The target is dipicolinate synthase subunit A from Rhodopseudomonas.

Target sequence: MGPAHQEANGRIAVCVVGDGDVVVQLLERLANMGVRVHATADTIDDYSVLERIGAVPHRFEDMPAVAAGIDLLISTSFSRPIGATVLARLPESAVVIDLAGPPGSVDFEVAQRLARRAIWEPPVDGRFDASWRSVADQIEKL

Starting minibinder sequence: MKKKVKFKLDGKEVEAIIERDGKFLFMSFEYEGYTFNVLVEENDDGSLTPVFYLAPDKQEIKDLFENYVKSFKDLDEFVEALTKNYEEPV

Folding the sequences together gives this model.
């Protein structure tokens, strides 16, 4: 990081892709960490939640255009898979965390081919605390 | 799987390593002493979009490659052109 990045330029951008309860829990924790938060949204209610916490909503179909600005991409659901189109457009330094259960939601073979750092951390016994710890650890290392 | 092929870029013969996965072609080539990694993606209309990764900041060379790639109507035509004169398993 150069001379103390400006607040907006010095803050890492974290994007949560997917839906469901794990996304809501992630967003609540991320909102308290001082990172720039992006998330996919499908409904008016999704947009309302994201606006309340100051997060930037995106349609899933727009992720290729969003990818270049993301430092940590968190994928949560097989229904919103992350493949070559998104992975190739991430910054070289970005990290991808897959929190979905088997078979996962990130194409890890492609991630390896593209030299992207991708980690599969499926929930153990459905426990959110372990998933959050994995995310928080990556944010602290960025 | 991975294949070594040859093609011409700006009149110069270039060797490349290619590997196709559906609508994607992973490609690596050396040009003027630099290594370029590129993912060539086939869009819904067949047109091709190159996305460079782990590649030097040499925009003129990237533009030459992009112009070449975009002259093909789909990925099948591009791969046929890359493999018709020379093809060697890696």
């Amino acid at each position: 990081m150069g001379p103390a990045h400006q607040e907006a330029n010095g803050r890492i951008a974290v994007c949560v892709v997917g839906d469901g309860d794990v996304v809501v829990q992630l967003l609540e924790r991320l909102a308290n960490m001082g990172v720039r938060v992006h998330a996919t949204a499908d409904t008016i209610d999704d947009y309302s939640v994201l606006e309340r916490i100051g997060a930037v909503p995106h349609r899933f179909e727009d992720m290729p255009a969003v990818a270049a600005g993301i430092d940590l991409l968190i994928s949560t659901s097989f229904s919103r898979p992350i493949g070559a189109t998104v992975l190739a457009r991430l910054p070289e330094s970005a990290v991808v965390i897959d929190l979905a259960g088997p078979p996962g939601s990130v194409d890890f073979e492609v991630a390896q081919r593209l030299a992207r750092r991708a980690i599969w951390e499926p929930p153990v016994d459905g426990r959110f605390d372990a998933s959050w710890r994995s995310v928080a650890d990556q944010i602290e290392k960025l | 799987m991975k294949k070594k092929v040859k093609f011409k870029l700006d009149g110069k013969e270039v060797e490349a390593i290619i590997e196709r996965d559906g609508k994607f072609l992973f490609m690596s080539f050396e040009y003027e002493g630099y290594t370029f990694n590129v993912l060539v993606e086939e869009n819904d209309d067949g047109s091709l979009t190159p996305v460079f990764y782990l590649a030097p900041d040499k925009q003129e060379i990237k533009d030459l490659f992009e112009n070449y790639v975009k002259s093909f109507k789909d990925l099948d035509e591009f791969v046929e052109a890359l493999t018709k004169n020379y093809e060697e398993p890696v």

All structures and changes in binding described here are computed predictions, not measurements.

## Candidate 1: F24M and L39T

In the starting design, which serves as the first lead, binder residues Phe24 on strand 3 and Leu39 on strand 4 both rest against the target's helical Ala84. The predicted effect of F24M with L39T is to reduce binding sharply. The variant has no reliable placement on the target. A flexible methionine and a small polar threonine may cover Ala84 poorly, although their effects cannot be separated.

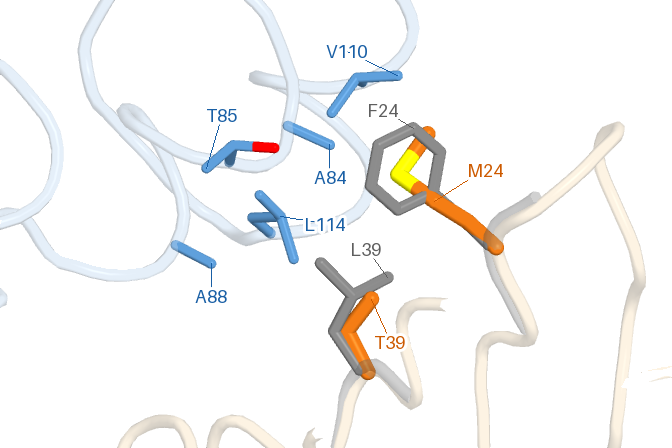
F24M and L39T are overlaid on the lead's pose near target Ala84, Thr85 and Ala88, with old side chains gray, new ones orange and target residues blue. In every panel, a dashed line is a polar contact in that particular model; the discussion ignores those that don't recur across predictions.

## Candidate 2: T49E

Binder Thr49, on strand 5, only grazes target Arg89. Engineered into the current lead, T49E greatly loosens predicted binding. Glu49 does form a salt bridge with Arg89, so the contacts do not explain the loss, and an attractive charge pair evidently does not guarantee a better design.

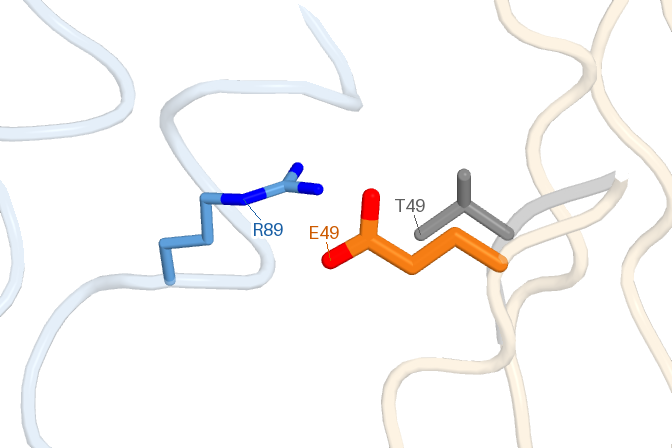
T49E is shown beside target Arg89.

## Candidate 3: E19R

The substitution E19R reverses the charge of binder Glu19, which forms a salt bridge from strand 2 to target Arg113. Predicted affinity is far lower than that of the current lead, and no dependable binding mode emerges. The likely cause is that attraction to Arg113 gives way to repulsion between positive side chains.

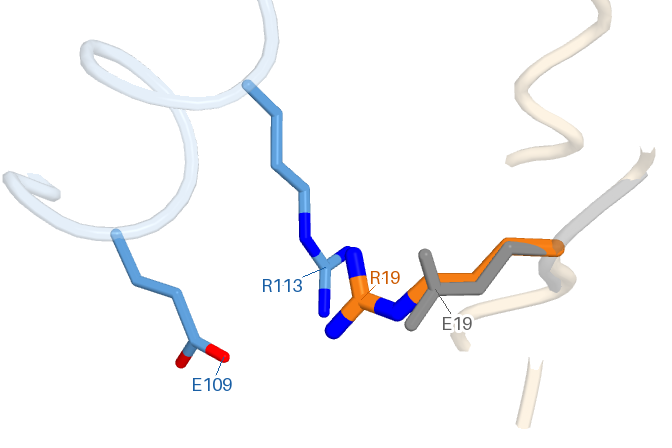
E19R is superimposed on the lead's pose, with target Glu109 and Arg113.

## Candidate 4: F24H and L82V

F24H replaces the binder ring lying against target Ala84, while L82V alters a helix 2 residue with no persistent target contact. The variant shows poorer predicted binding than the current lead. His24 still meets Ala84 and adds a hydrogen bond to target Thr85. That bond may not compensate for a less hydrophobic ring, though L82V could also contribute through the binder's fold.

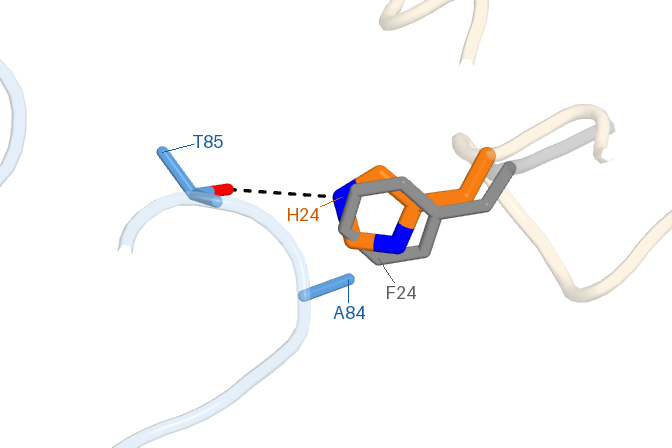
F24H is shown with target Ala84 and Thr85.

## Candidate 5: Y53F

Binder Tyr53, on strand 5, lies against target Leu114, and Y53F removes only its hydroxyl group. What this does to modelled binding is to weaken it severely, leaving the binder without a well-defined position. The hydroxyl therefore appears to matter, but the contact with Leu114 does not reveal why, since phenylalanine could in principle pack there too.

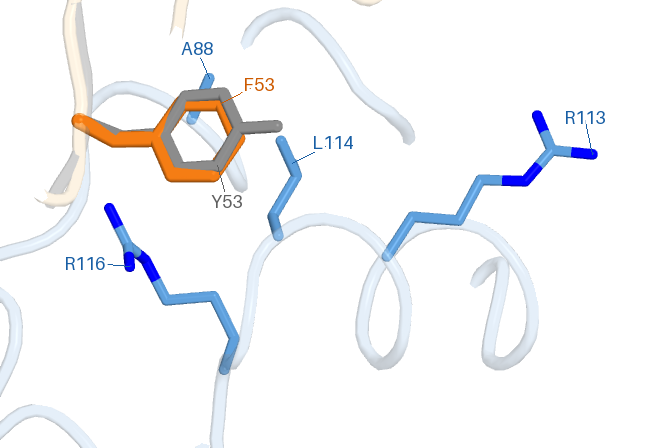
Y53F is laid onto the lead's pose among target Ala88, Arg113, Leu114 and Arg116.

## Candidate 6: F26M

From strand 3, binder Phe26 presses against the target's helical Arg113 and Leu114. Introduced into the current lead, F26M is predicted to loosen binding. Met26 reaches the same partners, which suggests that shape makes the difference: a flat, rigid ring probably covers the leucine and the arginine side chain better than a flexible thioether does.

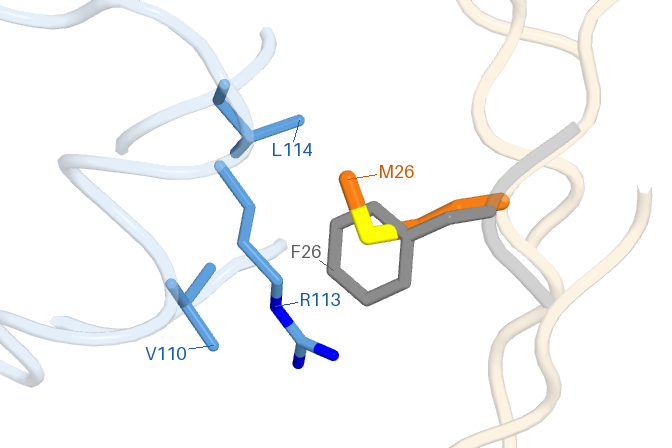
F26M appears with target Val110, Arg113 and Leu114.

## Candidate 7: E19I and F26I

E19I and F26I place isoleucine at the binder's salt bridge to target Arg113 and at its aromatic contact with Arg113 and Leu114. Computed affinity is lower than for the current lead.

Ile26 keeps both packing partners, whereas Ile19 hardly reaches Arg113. Elsewhere, binder Leu39 gains contact with target Ala88, and binder Asp21 comes close to the similarly charged target Asp107. The lost salt bridge, the missing ring and this repulsion are all plausible contributors.

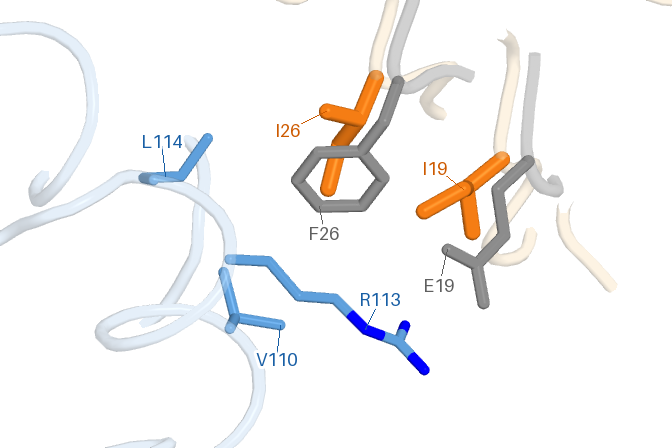
E19I and F26I are drawn with target Val110, Arg113 and Leu114.

## Candidate 8: D21E and E41K

D21E lengthens binder Asp21, a strand 2 residue in marginal contact with target Arg113. E41K reverses the charge of binder Glu41 on strand 4, which packs against and hydrogen-bonds to target Thr85 and forms a salt bridge with target Arg89. The variant shows much poorer predicted binding and cannot be placed with confidence. Repulsion between Lys41 and Arg89 is a reasonable explanation, but D21E may share responsibility.

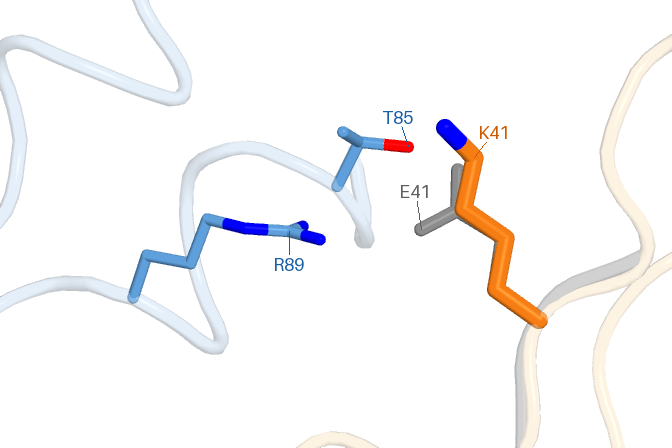
E41K is overlaid on the lead's pose beside target Thr85 and Arg89.

## Candidate 9: F26D

F26D puts a short carboxylate in place of the binder ring that covers target Arg113 and Leu114. Its expected effect, relative to the current lead, is a large reduction in binding. No convincing complex is obtained. Although aspartate could pair with arginine, this position seems to need nonpolar surface, and burying a charge beside Leu114 is probably costly.

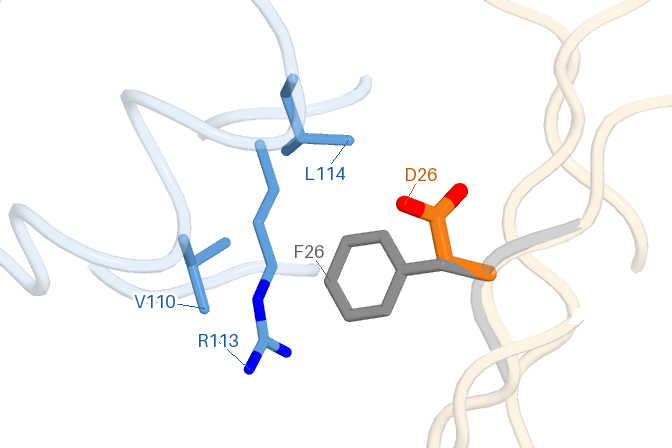
F26D is superimposed on the lead's pose near target Val110, Arg113 and Leu114.

## Candidate 10: V51Q

Binder Val51, on strand 5, sits against target Ala88 and Arg89. Built into the current lead, V51Q markedly loosens computed binding, and the binder's placement becomes uncertain. Valine is compact and favors a strand conformation, so the longer, polar glutamine may both fit poorly against the target helix and support the sheet less well.

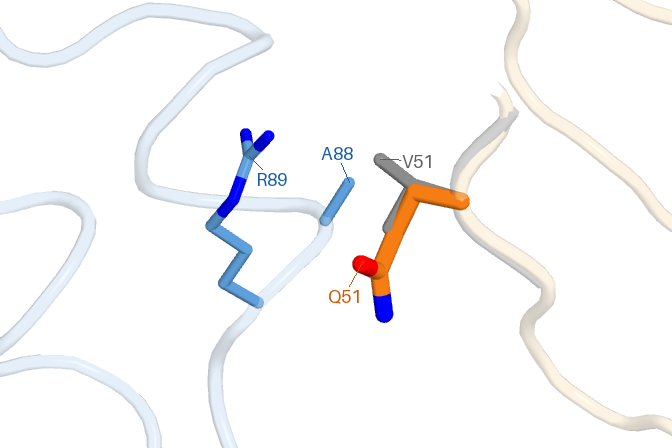
V51Q is laid onto the lead's pose with target Ala88 and Arg89.

## Candidate 11: E19D

E19D retains the charge with which binder Glu19 pairs with target Arg113, but shortens the side chain by a methylene group. Predicted affinity falls far below that of the current lead, with no trustworthy arrangement of the complex. Charge alone thus seems insufficient. Reach may matter, but cannot be the whole explanation, because the candidate carrying E19I and F26I loses the salt bridge and suffers less.

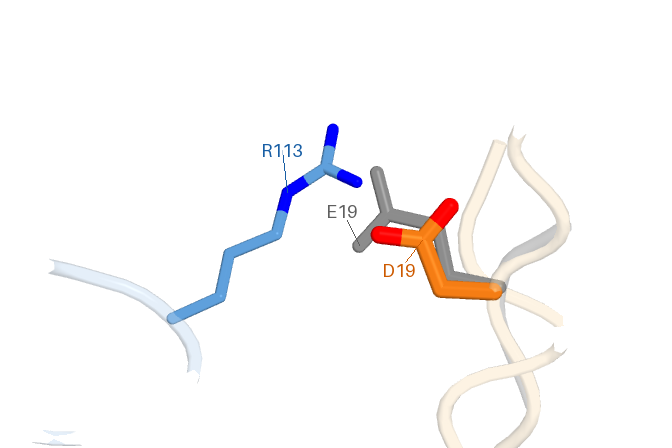
E19D is overlaid on the lead's pose next to target Arg113.

## Candidate 12: E41V

E41V removes the binder carboxylate that engages target Thr85 and Arg89. The variant shows poorer modelled binding than the current lead. The binder adopts a different pose, in which Val41 just brushes target Leu114. Valine's side chain can supply neither the hydrogen bond nor the salt bridge, suggesting that these interactions help set the binder's orientation.

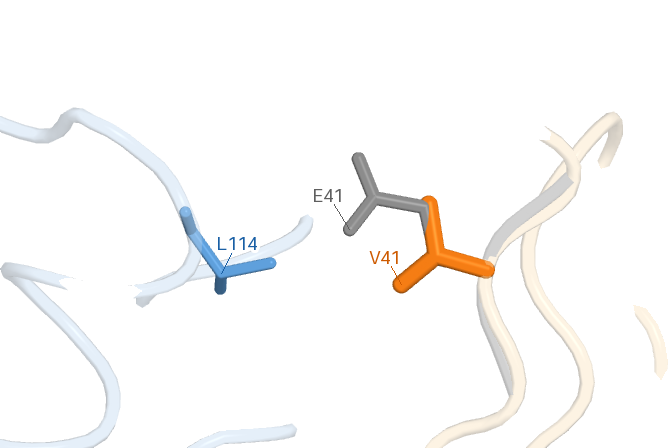
E41V is shown near target Leu114, with the earlier binder laid onto the new pose.

## Candidate 13: E41D

E41D keeps an acid at the binder position facing target Thr85 and Arg89 while shortening its reach. The predicted effect is to reduce binding. Asp41 preserves the salt bridge and the packing against Thr85, but not the hydrogen bond to it. The backbone hydrogen bond between binder Leu54 and target Glu92 also disappears. Glutamate's extra length probably lets these interactions coexist.

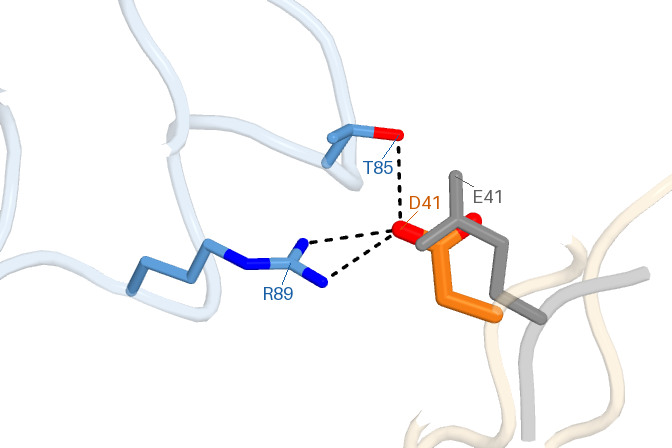
E41D appears with target Thr85 and Arg89.

## Candidate 14: K8E and A81E

Neither binder Lys8, on strand 1, nor binder Ala81, on helix 2, makes sustained contact with the target. Engineered together into the current lead, K8E and A81E tighten predicted binding, and both are carried forward in the new lead. Neither glutamate engages the target steadily, so direct contacts do not account for the gain. A more negative overall charge or an effect on the fold is possible, and neither substitution can be credited alone.

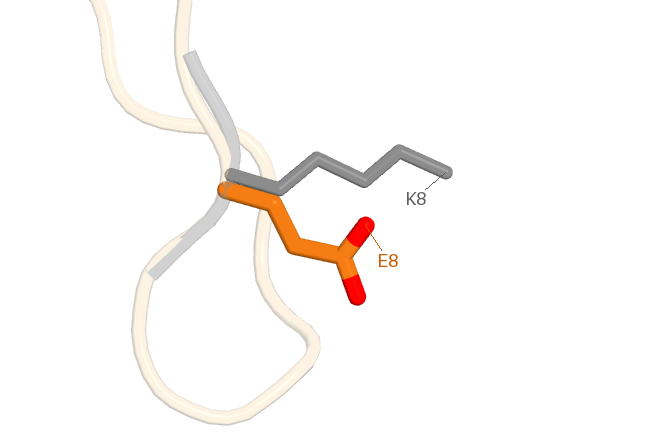
K8E is shown with no target residue near enough to be drawn.

## Candidate 15: F24L

F24L exchanges the binder's aromatic contact with target Ala84 for a smaller aliphatic side chain. Computed affinity is far lower than that of the current lead. Leu24 makes only glancing contact with target Ala84 and Thr85. Hydrophobicity alone appears inadequate here, perhaps because alanine projects so little that the binder must supply the breadth and reach of a phenyl ring.

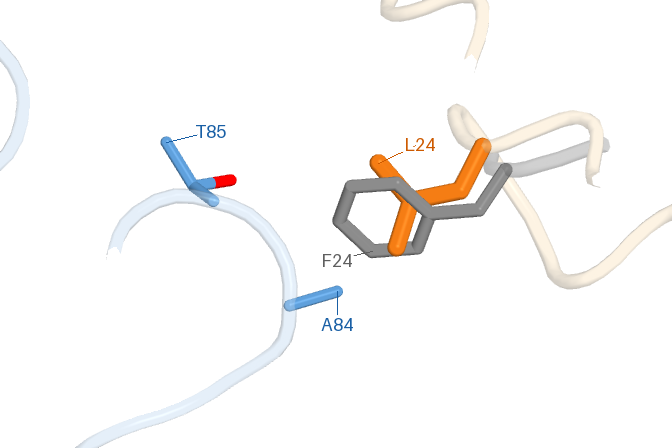
F24L is drawn beside target Ala84 and Thr85.

## Candidate 16: F26Q and L54T

In the current lead, binder Phe26 covers target Val110, Arg113 and Leu114. Binder Leu54, on strand 5, lies against target Glu92 and Ala115 and has a backbone hydrogen bond with Glu92. The variant combining F26Q and L54T shows much poorer predicted binding, and its position on the target is unresolved. Loss of the ring would fit the earlier results at position 26, but the part played by Thr54 is unknown.

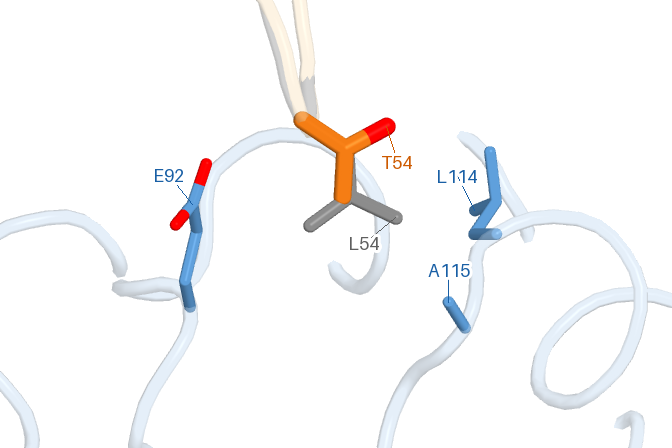
L54T is superimposed on the lead's pose near target Glu92, Leu114 and Ala115.

## Candidate 17: L54S

L54S places a small polar side chain where the binder's leucine meets target Ala115 and the target loop residue Glu92. What it does to predicted binding is to improve it greatly, and it joins K8E and A81E in the current lead.

Ser54 gives up the leucine's packing and hydrogen-bonds to Glu92. Its neighbor Tyr53 gains contact with target Ala88 and a backbone hydrogen bond with target Arg116. Serine plausibly suits the acidic loop residue better, while its smaller size may let strand 5 settle closer to the target.

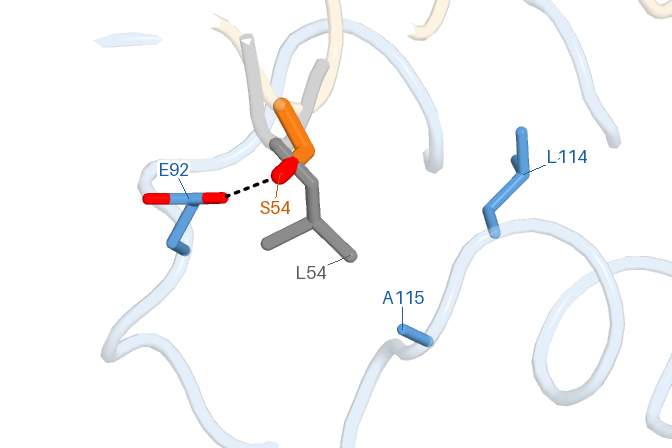
L54S is shown with target Glu92, Leu114 and Ala115.

## Candidate 18: F24P and F26Y

Binder Phe24 still rests on target Ala84, and binder Phe26 on target Val110, Arg113 and Leu114. Introduced into the current lead, F24P and F26Y severely loosen modelled binding, and no credible binding mode remains. Proline removes both the aromatic ring and a backbone hydrogen-bond donor, which may distort strand 3. The tyrosine hydroxyl could also be unfavorable, but it is not tested alone.

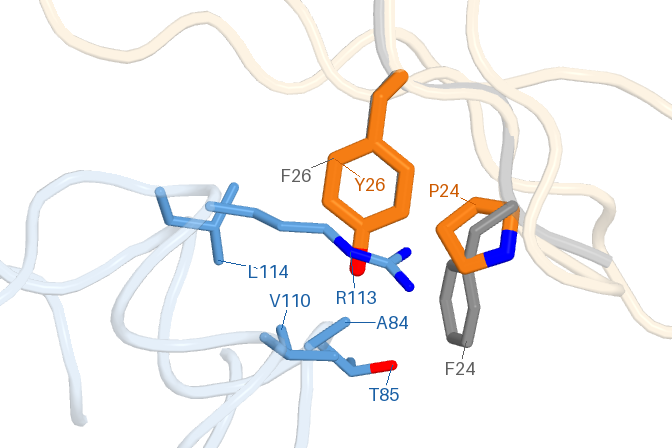
F24P and F26Y are laid onto the lead's pose with target Ala84, Thr85, Val110, Arg113 and Leu114.

## Candidate 19: D21I

D21I removes the charge of binder Asp21, which in the current lead forms a salt bridge with target Arg113. The variant's predicted affinity is far lower. Ile21 still lies against the arginine, but nonpolar contact apparently cannot replace the charge pairing at this position.

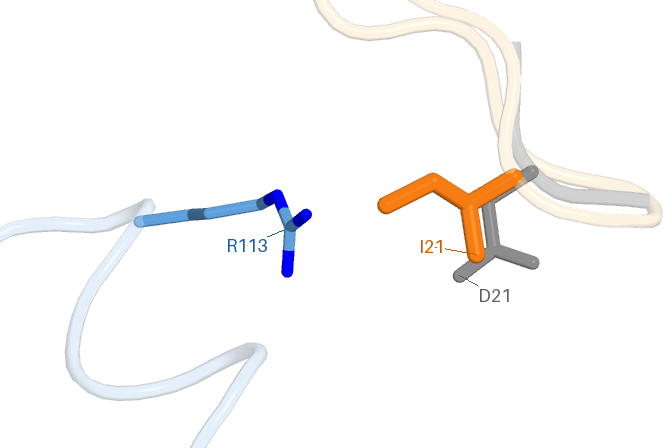
D21I appears beside target Arg113.

## The resulting design and the target's preferences

The best design overall is candidate 17, which carries K8E, L54S and A81E and is predicted to bind far better than the starting design.

Final sequence: MKKKVKFELDGKEVEAIIERDGKFLFMSFEYEGYTFNVLVEENDDGSLTPVFYSAPDKQEIKDLFENYVKSFKDLDEFVEELTKNYEEPV

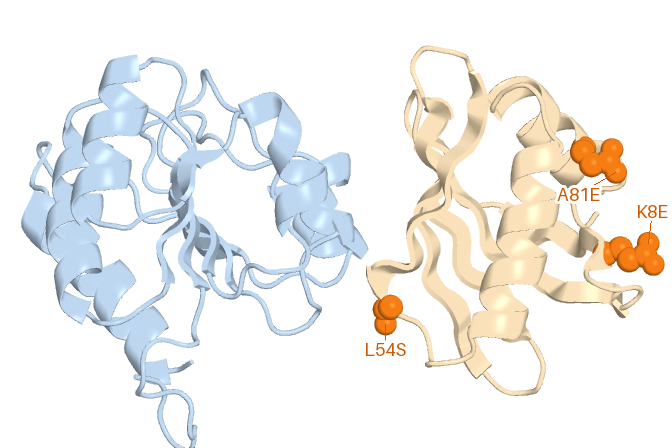
The whole final complex is shown with the target pale blue, the binder pale orange and the side chains changed by K8E, L54S and A81E as orange spheres.

The predictions favor a binder sheet that lays nonpolar side chains across the target's helices. On the binder, Phe24 covers target Ala84, Leu39 meets Ala84 and Ala88, Val51 meets Ala88 and Arg89, and Phe26 spans Val110, Arg113 and Leu114. Binder Tyr53, preferred over phenylalanine, contacts target Ala88 and Leu114 and makes a backbone hydrogen bond with Arg116.

Around this patch, they favor polar groups of suitable length: binder Glu41 for target Thr85 and Arg89, binder Asp21 for target Arg113, and the small binder Ser54 for target Glu92. Binder Glu19 is best retained, although its salt bridge to Arg113 is not among the final design's main contacts. Glutamates at binder positions 8 and 81 are favored as a pair, without an evident structural reason.

The same predictions argue against replacing either interface phenylalanine, putting a longer polar residue at position 51, or shortening, neutralizing or reversing the acids at positions 19 and 41. They also disfavor isoleucine at position 21 and glutamate at position 49, so an acid appears useful against this target's arginines only where its position and reach suit the rest of the interface.